User: The target is a Rieske domain-containing protein from Nitrospina sp.

Target sequence: MPEHIVGKTSDIDEGTGKTFTIEGQTIAVFNKSGEIFAIEDTCKHKGGSLGEGELDGDTITCPLHGWQYNITNGECLMNPQVKIKNFPVKVENGEISVEV

Starting antibody Fv, numbered sequentially along each chain: VH: QVQLVESGGGVVQPGGSLRLSCAASGFTFSDHFMHWVRQVPGKGLEWVAIIFRKSGHQYYADSVQGRFTISRDNSKKTLFLRMNSLRAEDTAVYYCAKAIRNSMVLDYWGQGTLVTVSS VL: DIQMTQSPSTLSASVGDRVTITCRASQGINEQLAWYQQKPGKAPKLLIYKASNLASGVPSRFSGSGSGTEFTLTITSLQPEDFATYYCQQYFDGPTFGQGTKVEIK

Predicted starting complex, target first:
């Protein structure tokens, strides 16, 4: 799987996320206490952007209707049978790479 | 101890406007989603609106969408509800409610403020 | 909107009784269900969240169960302070409440 550089850890404040478009796919990247996680950006409920949501621990809340996901594995807290894709992340010298 | 105190209720004519306030204390206000819930006297509960803690994202019940605006001032630990184009069916006790963190679960409620819309 | 239907609407009981209140959702909501108690002239109080989790400070005689579309609130050995109206609330989607169940003294 090709790796894509999305930026530096310093570009994403702790406790926040950002949305990136990589090969036509929107990916949300989060900084939780210096650890970086990447999941699909589009909420399965009604299409809200998870990168624009609010993070609390491992839980990201979608800004549209409050659906929640675990950023470490993509599992939906509202329905455990719903899962969004999570992506491998590499951080080298403060630079973030995502395998899509 | 958590306290939520609503104010700003009263009697208003149909088509009028009113702004409710909710003073919060006893918890870190900026760490929690905040909600408004209403109750017609003698009737059940109806969720009205939510506001996120920092981003300011907000979401409304269909019955009030486009007429009500929820807002918050984290520095003053205050939640607001601006109600425009009021209708008779908006007559209710309005509760300010604190969520458990980023949720829809309301662990503390204020005592409510009565809004009466009558002609 | 997800409709929440409670039964019964009113229940007469005596101190010491076991009371069961049912809440049914119009579609699956997994475990995204809370229960509240409301006494006359007072704000609601959270009892249960995520179908079965007891909120802080709530007596252990209260319990919740269910998932999907059917949920129950049970009070074992009803106490005088438990005469109140009880509401379920789903939070799988935009929150909606049941119409309430009033528990009255027999």
């Amino acid at each position: 799987m090709p790796e894509h550089i999305v930026g530096k850890t310093s570009d994403i404040d702790e406790g926040t996320g950002k949305t990136f478009t990589i090969e036509g796919q929107t990916i949300a990247v989060f900084n939780k206490s210096g650890e970086i996680f990447a999941i699909e950006d589009t909420c399965k409920h009604k299409g809200g952007s998870l990168g624009e949501g609010e993070l609390d621990g491992d839980t990201i809340t979608c800004p549209l209707h409050g659906w929640q996901y675990n950023i470490t594995n993509g599992e939906c807290l509202m329905n455990p049978q719903v899962k969004i894709k999570n992506f491998p992340v590499k951080v080298e010298n403060g630079e973030i790479s995502v395998e899509v | 101890q958590v306290q939520l105190v609503e104010s700003g209720g009263g009697v208003v004519q149909p088509g009028g406007s009113l702004r409710l306030s909710c003073a919060a204390s006893g918890f870190t206000f900026s760490d929690h989603f905040m909600h408004w819930v209403r109750q017609v006297p003698g009737k059940g509960l109806e969720w009205v609106a939510i506001i996120f803690r920092k981003s300011g994202h907000q979401y409304y019940a269909d019955s009030v969408q486009g007429r009500f605006t929820i807002s918050r001032d984290n520095s003053k630990k205050t939640l607001f509800l601006r109600m425009n184009s009021l209708r008779a069916e908006d007559t209710a006790v309005y509760y300010c409610a604190k969520a458990i963190r980023n949720s829809m679960v309301l662990d503390y409620w204020g005592q409510g403020t009565l809004v009466t819309v009558s002609s | 909107d997800i409709q929440m239907t409670q039964s019964p609407s009113t229940l007469s009981a005596s101190v010491g009784d076991r009371v069961t209140i049912t809440c049914r959702a119009s579609q699956g909501i997994n475990e995204q269900l809370a229960w509240y108690q409301q006494k006359p002239g007072k704000a609601p109080k959270l009892l249960i969240y995520k179908a079965s989790n007891l909120a802080s400070g709530v007596p252990s005689r209260f319990s919740g169960s269910g998932s999907g579309t059917e949920f129950t609130l049970t009070i074992t050995s009803l106490q005088p302070e438990d005469f109140a109206t009880y509401y379920c609330q789903q939070y799988f989607d935009g929150p909606t409440f049941g119409q309430g169940t009033k528990v009255e003294i027999k």

Reply: All structures and binding outcomes here are computed predictions, not laboratory measurements.

User: What do heavy-chain p.Phe52His and p.Arg53Tyr do in the first trial?

Reply: Predicted binding is much weaker than for the parent, the best design so far. In CDR-H2, Phe52 lies against the target's Glu54, Thr61, Cys62 and Pro63, while Arg53 forms a salt bridge with Glu54 and hydrogen-bonds to the Leu55 backbone. The variant cannot be placed reliably, so its contacts are unknown. Histidine may be too polar for this patch, and tyrosine lacks arginine's charge.

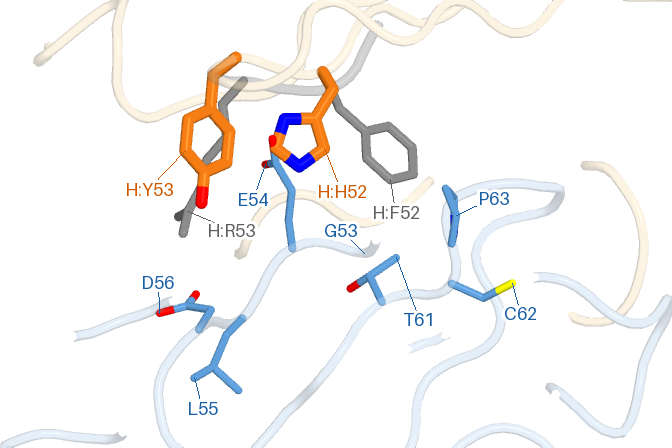
Heavy-chain p.Phe52His and p.Arg53Tyr are overlaid on the parent's pose near target Glu54 and Pro63, with old side chains gray, new ones orange and target residues blue. Dashes in these pictures mark polar contacts in a single prediction; the discussion ignores those that don't recur across predictions.

User: What about heavy-chain p.His57Tyr with light-chain p.Phe92Ser?

Reply: This is a far poorer predicted binder, with no dependable pose. The parent's His57 hydrogen-bonds to the backbone of target Glu52 and touches Pro63. Phe92, in CDR-L3, rests against target Trp67 and Met78, and its backbone hydrogen-bonds to Trp67. Serine probably cannot cover that hydrophobic surface, though either change could be responsible.

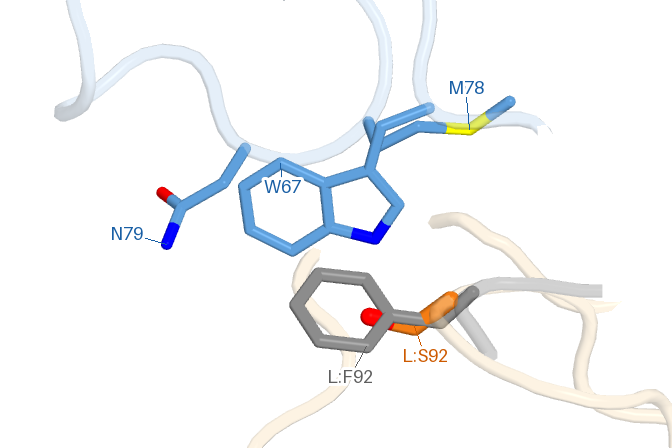
Light-chain p.Phe92Ser is shown with target Trp67, Met78 and Asn79.

User: And light-chain p.Phe92Val with p.Asp93Ser?

Reply: The modelled interface deteriorates sharply, leaving the binder's position uncertain. Valine is hydrophobic but may be too short to replace the ring. Serine also removes the carboxylate of Asp93, which hydrogen-bonds to target His45 in the parent.

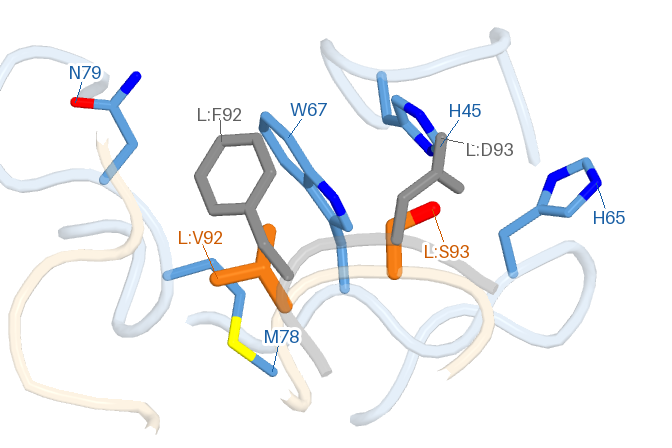
Light-chain p.Phe92Val and p.Asp93Ser are shown with target His45, Trp67 and Met78.

User: How do light-chain p.Asn30Leu and p.Phe92Gln fare?

Reply: They make a much poorer predicted binder. In CDR-L1, Leu30 still touches target Asn79 but cannot make Asn30's hydrogen bond to the Met78 backbone. Gln92 keeps the contact and backbone bond with target Trp67 but loses Met78. Both changes loosen the hold on Met78, a plausible cause.

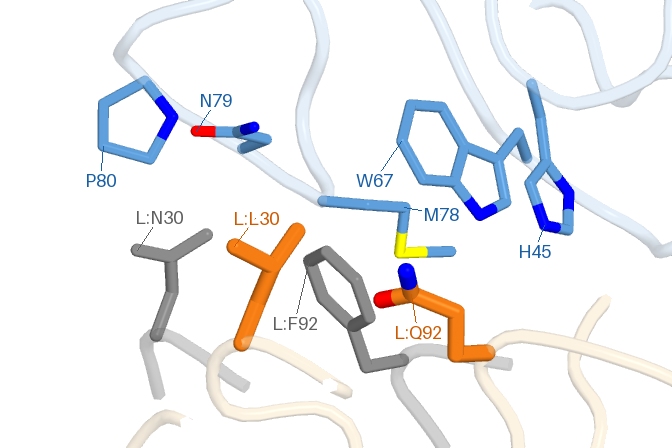
Light-chain p.Phe92Gln and p.Asn30Leu are shown with target Trp67, Met78 and Asn79.

User: What happens with light-chain p.Tyr91Val and p.Asp93Ile?

Reply: Predicted binding is far weaker. Val91, like the tyrosine, only grazes target Met78, and Ile93 touches His45 without the hydrogen bond. Heavy-chain Arg53 gains a salt bridge to target Asp56, while heavy-chain Phe33 loses contact with Glu54. These shifts do not clearly explain so large a drop.

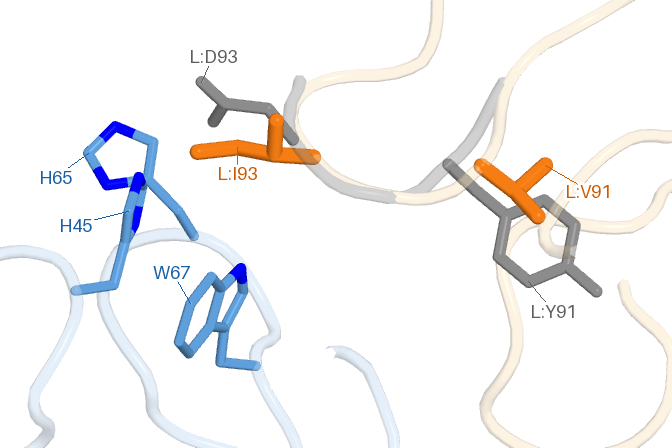
Light-chain p.Asp93Ile and p.Tyr91Val are shown with target His45, His65 and Trp67.

User: What comes of heavy-chain p.His57Phe and light-chain p.Asn30Ser?

Reply: Predicted binding is essentially unchanged, and the parent stays. Phe57 lies against target Glu52 and Pro63 without histidine's hydrogen bond, and the shorter Ser30 loses the bond to the Met78 backbone. Heavy-chain Arg53 gains a salt bridge to target Asp56, while heavy-chain Phe33 and Ser55 lose packing against Glu54. Gains may offset losses here.

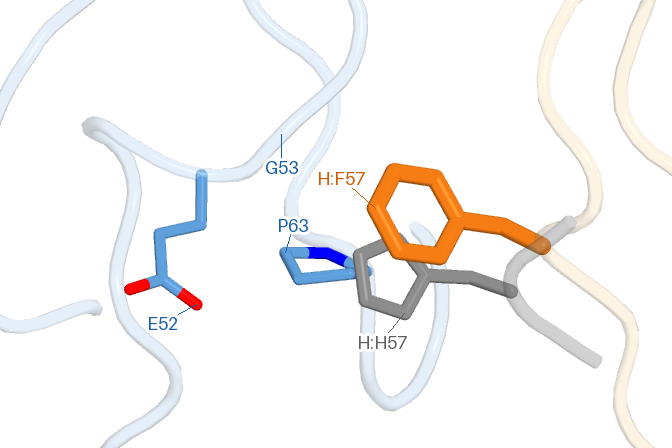
Heavy-chain p.His57Phe is shown with target Glu52, Gly53 and Pro63.

User: How about light-chain p.Asn30Asp with p.Asp93Ser?

Reply: The modelled interface deteriorates badly, and no trustworthy pose emerges. Unlike asparagine, aspartate cannot donate a hydrogen bond, which may matter beside the backbone of target Met78. Ser93 again removes the carboxylate facing target His45. The two effects cannot be separated.

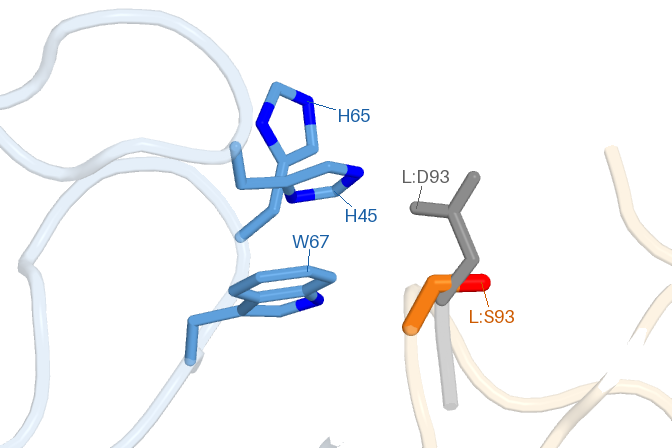
Light-chain p.Asp93Ser is overlaid on the parent's pose near target His45, His65 and Trp67.

User: What do heavy-chain p.Ser55Leu and p.Arg101Ile do?

Reply: The result is a far poorer predicted binder whose placement is unresolved. Ser55 hydrogen-bonds to target Glu54 through both backbone and side chain, and Arg101 in CDR-H3 forms a salt bridge with target Asp56. Hydrophobic replacements probably leave this acidic strand short of polar partners.

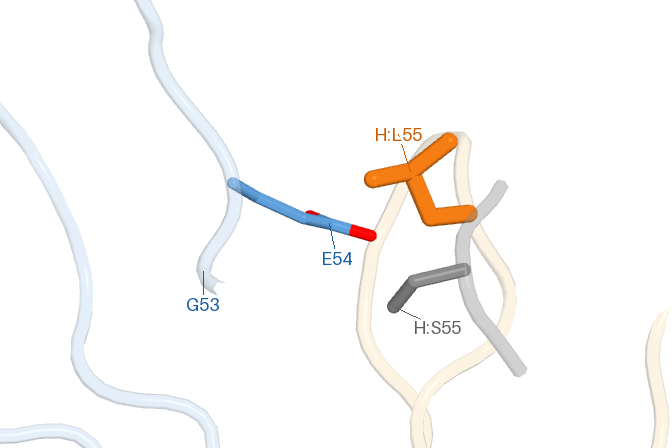
Heavy-chain p.Ser55Leu is shown with target Gly53 and Glu54.

User: And heavy-chain p.Phe52His with light-chain p.Asn30Phe?

Reply: Predicted binding is much weaker, without a reliable pose. Phe30 cannot supply asparagine's bond to the target's Met78 backbone, and His52 offers a smaller, more polar ring to Thr61 and Pro63. Both His52 variants fare badly, but each carries another change.

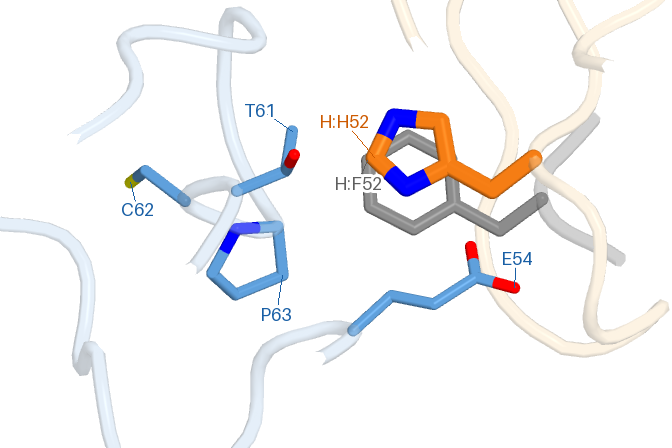
Heavy-chain p.Phe52His is shown with target Glu54, Thr61, Cys62 and Pro63.

User: What happens with heavy-chain p.Arg53Gly and p.Met104Lys?

Reply: The modelled interface improves, and this becomes the parent. Gly53 gives up arginine's bonds to target Glu54 and Leu55. In CDR-H3, Met104 only brushes target His65 and Gly66, whereas Lys104 hydrogen-bonds to the His65 backbone. Heavy-chain Lys54 also settles against target Glu54 as Ser55 loses that packing. The lysine's new bond may drive the gain, or glycine may ease the loop's fit; either way, the Arg53 salt bridge is dispensable here.

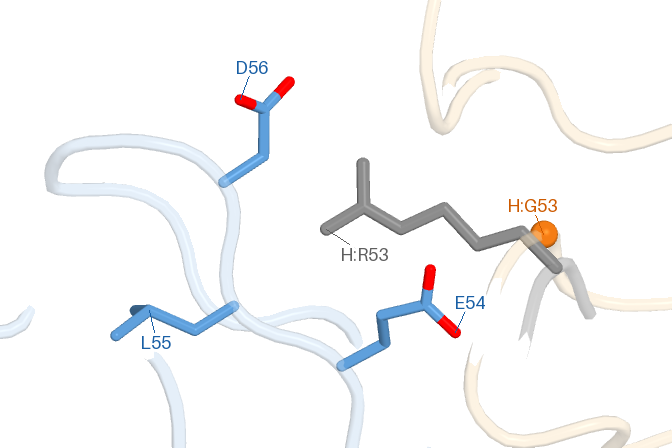
Heavy-chain p.Arg53Gly is shown with target Glu54, Leu55 and Asp56.

User: How do heavy-chain p.Phe52Leu and light-chain p.Asn30Leu compare with that parent?

Reply: They give a much poorer predicted binder that cannot be positioned with confidence. Leu52 stays hydrophobic but lacks the flat ring spanning target Glu54 and Thr61 to Pro63, so shape may matter. Leu30 also removes the amide that bonds to the target's Met78 backbone.

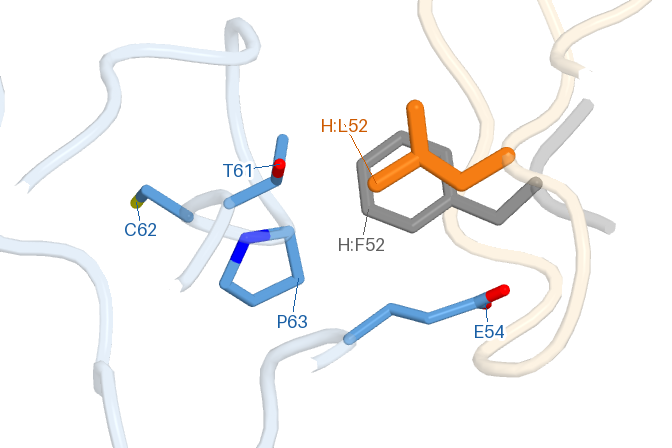
Heavy-chain p.Phe52Leu is overlaid on the parent's pose near target Glu54, Thr61, Cys62 and Pro63.

User: What about heavy-chain p.His57Phe with p.Tyr59Phe?

Reply: The modelled interface deteriorates greatly. Phe57 touches target Glu52 and Pro63, and Phe59 stays against Leu64 and His65, but the hydrogen bonds to the Glu52 and His65 backbones disappear. Heavy-chain Asn102 gains a bond to target Asp56, and heavy-chain Phe33 loses Glu54. Since Phe57 is tolerated in an earlier pairing, losing these neighbouring polar anchors together may be the problem.

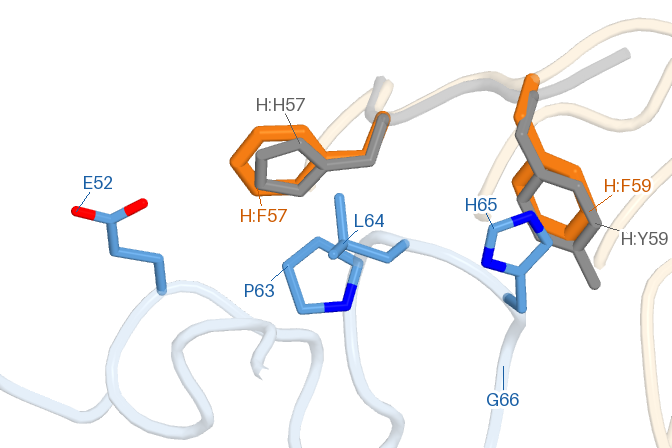
Heavy-chain p.Tyr59Phe and p.His57Phe are shown with target Glu52, Pro63, Leu64 and His65.

User: And heavy-chain p.Tyr59Phe with light-chain p.Phe92Tyr?

Reply: This is a better predicted binder, and both changes are carried forward. Phe59 again keeps its contacts with target Leu64 and His65 without the hydrogen bond, this time with His57 intact. Tyr92 preserves the interactions with target Trp67 and Met78 and adds a hydrogen bond to Asn79. That added bond is a plausible source of the gain, though the trial does not isolate it.

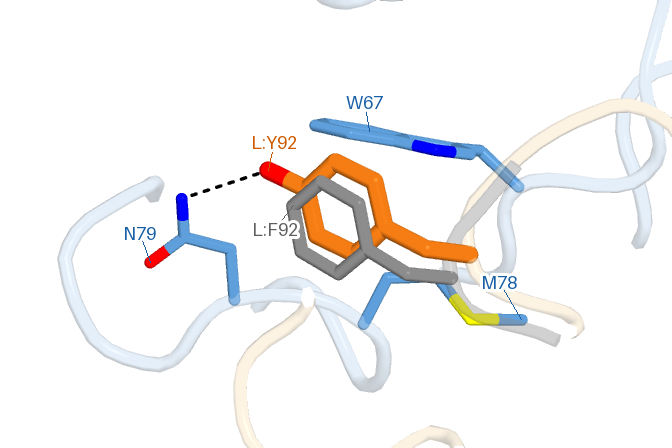
Light-chain p.Phe92Tyr is shown with target Trp67, Met78 and Asn79.

User: What do heavy-chain p.Gly53Ser and light-chain p.Tyr92Arg do?

Reply: Predicted binding is weaker. Ser53 adds a hydrogen bond to target Glu54, but Arg92, while holding Trp67, loses the Met78 contact and Asn79 bond. Light-chain Asn30 trades its bond to target Met78 for contact with Asn79, and light-chain Asp93 loses a salt bridge to target Lys46. A flexible, charged side chain seems a poor substitute for the ring.

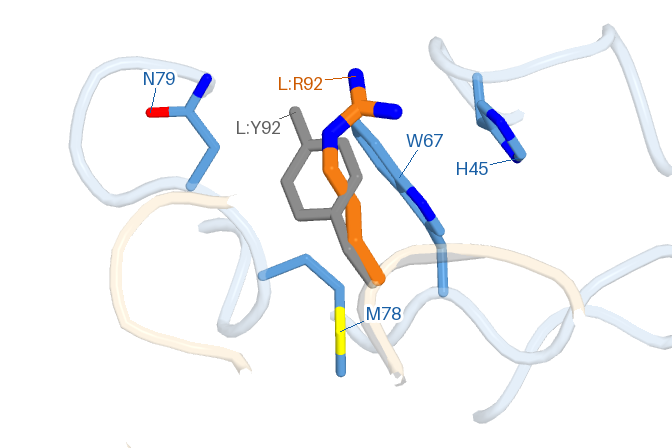
Light-chain p.Tyr92Arg is shown with target His45, Trp67, Met78 and Asn79.

User: How do heavy-chain p.Ser55Thr and light-chain p.Gln32Met fare?

Reply: Predicted binding is stronger, and both changes are kept. Thr55 retains serine's hydrogen bonds to target Glu54 and adds packing there, probably through its methyl group. Met32 gives up glutamine's bond to the backbone of target Leu77 but stays against Met78, a suitable partner for a nonpolar side chain. Either change could account for the improvement.

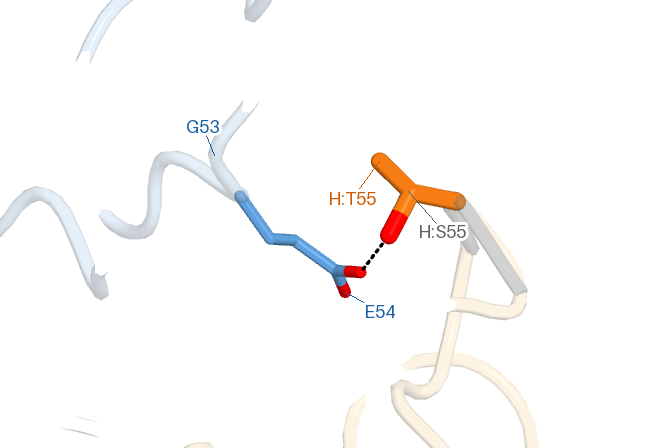
Heavy-chain p.Ser55Thr is shown with target Gly53 and Glu54.

User: Which design is best overall?

Reply: That variant is, with a confidently modelled interface and far stronger predicted binding than the start. It carries heavy-chain p.Arg53Gly, p.Ser55Thr, p.Tyr59Phe and p.Met104Lys, plus light-chain p.Gln32Met and p.Phe92Tyr.

Its sequence is: VH: QVQLVESGGGVVQPGGSLRLSCAASGFTFSDHFMHWVRQVPGKGLEWVAIIFGKTGHQFYADSVQGRFTISRDNSKKTLFLRMNSLRAEDTAVYYCAKAIRNSKVLDYWGQGTLVTVSS VL: DIQMTQSPSTLSASVGDRVTITCRASQGINEMLAWYQQKPGKAPKLLIYKASNLASGVPSRFSGSGSGTEFTLTITSLQPEDFATYYCQQYYDGPTFGQGTKVEIK

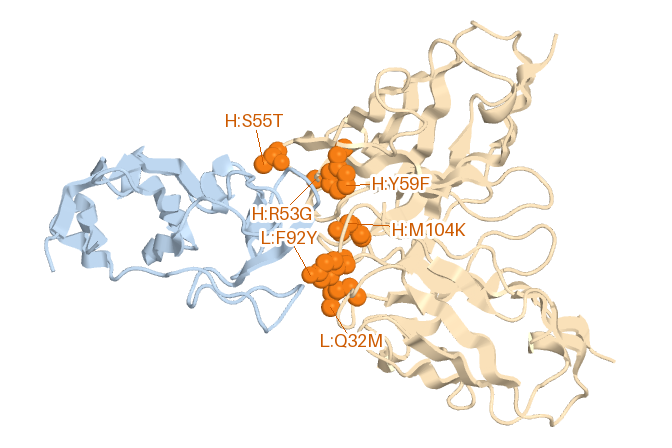
The final complex is shown with the target pale blue, the binder pale orange and side chains that differ from the start as orange spheres.

User: What does this target want from a binder?

Reply: On the heavy chain, the predictions favor aromatic rings at 33 and 52 against target Glu54 and Thr61, and at 59 against Leu64 and His65. Target Glu54 takes backbone hydrogen bonds from binder positions 53 to 55, with glycine sufficient at 53 and a small hydroxyl side chain at 55. The binder's His57 and Lys104 bond to the target backbone at Glu52 and His65, and its Arg101 pairs with Asp56.

On the light chain, they favor an aromatic residue at 92, preferably tyrosine, covering target Trp67 and Met78 and reaching Asn79. Asparagine at 30 and methionine at 32 also hold target Met78, and aspartate at 93 sits beside His45.

Since every trial pairs changes, individual preferences remain inferences. The predictions discourage replacing heavy-chain Phe52, removing the polar groups from heavy-chain 55 and 101 together or 57 and 59 together, putting bulky hydrophobic or acidic residues at light-chain 30, and giving up the light-chain ring at 92 or carboxylate at 93.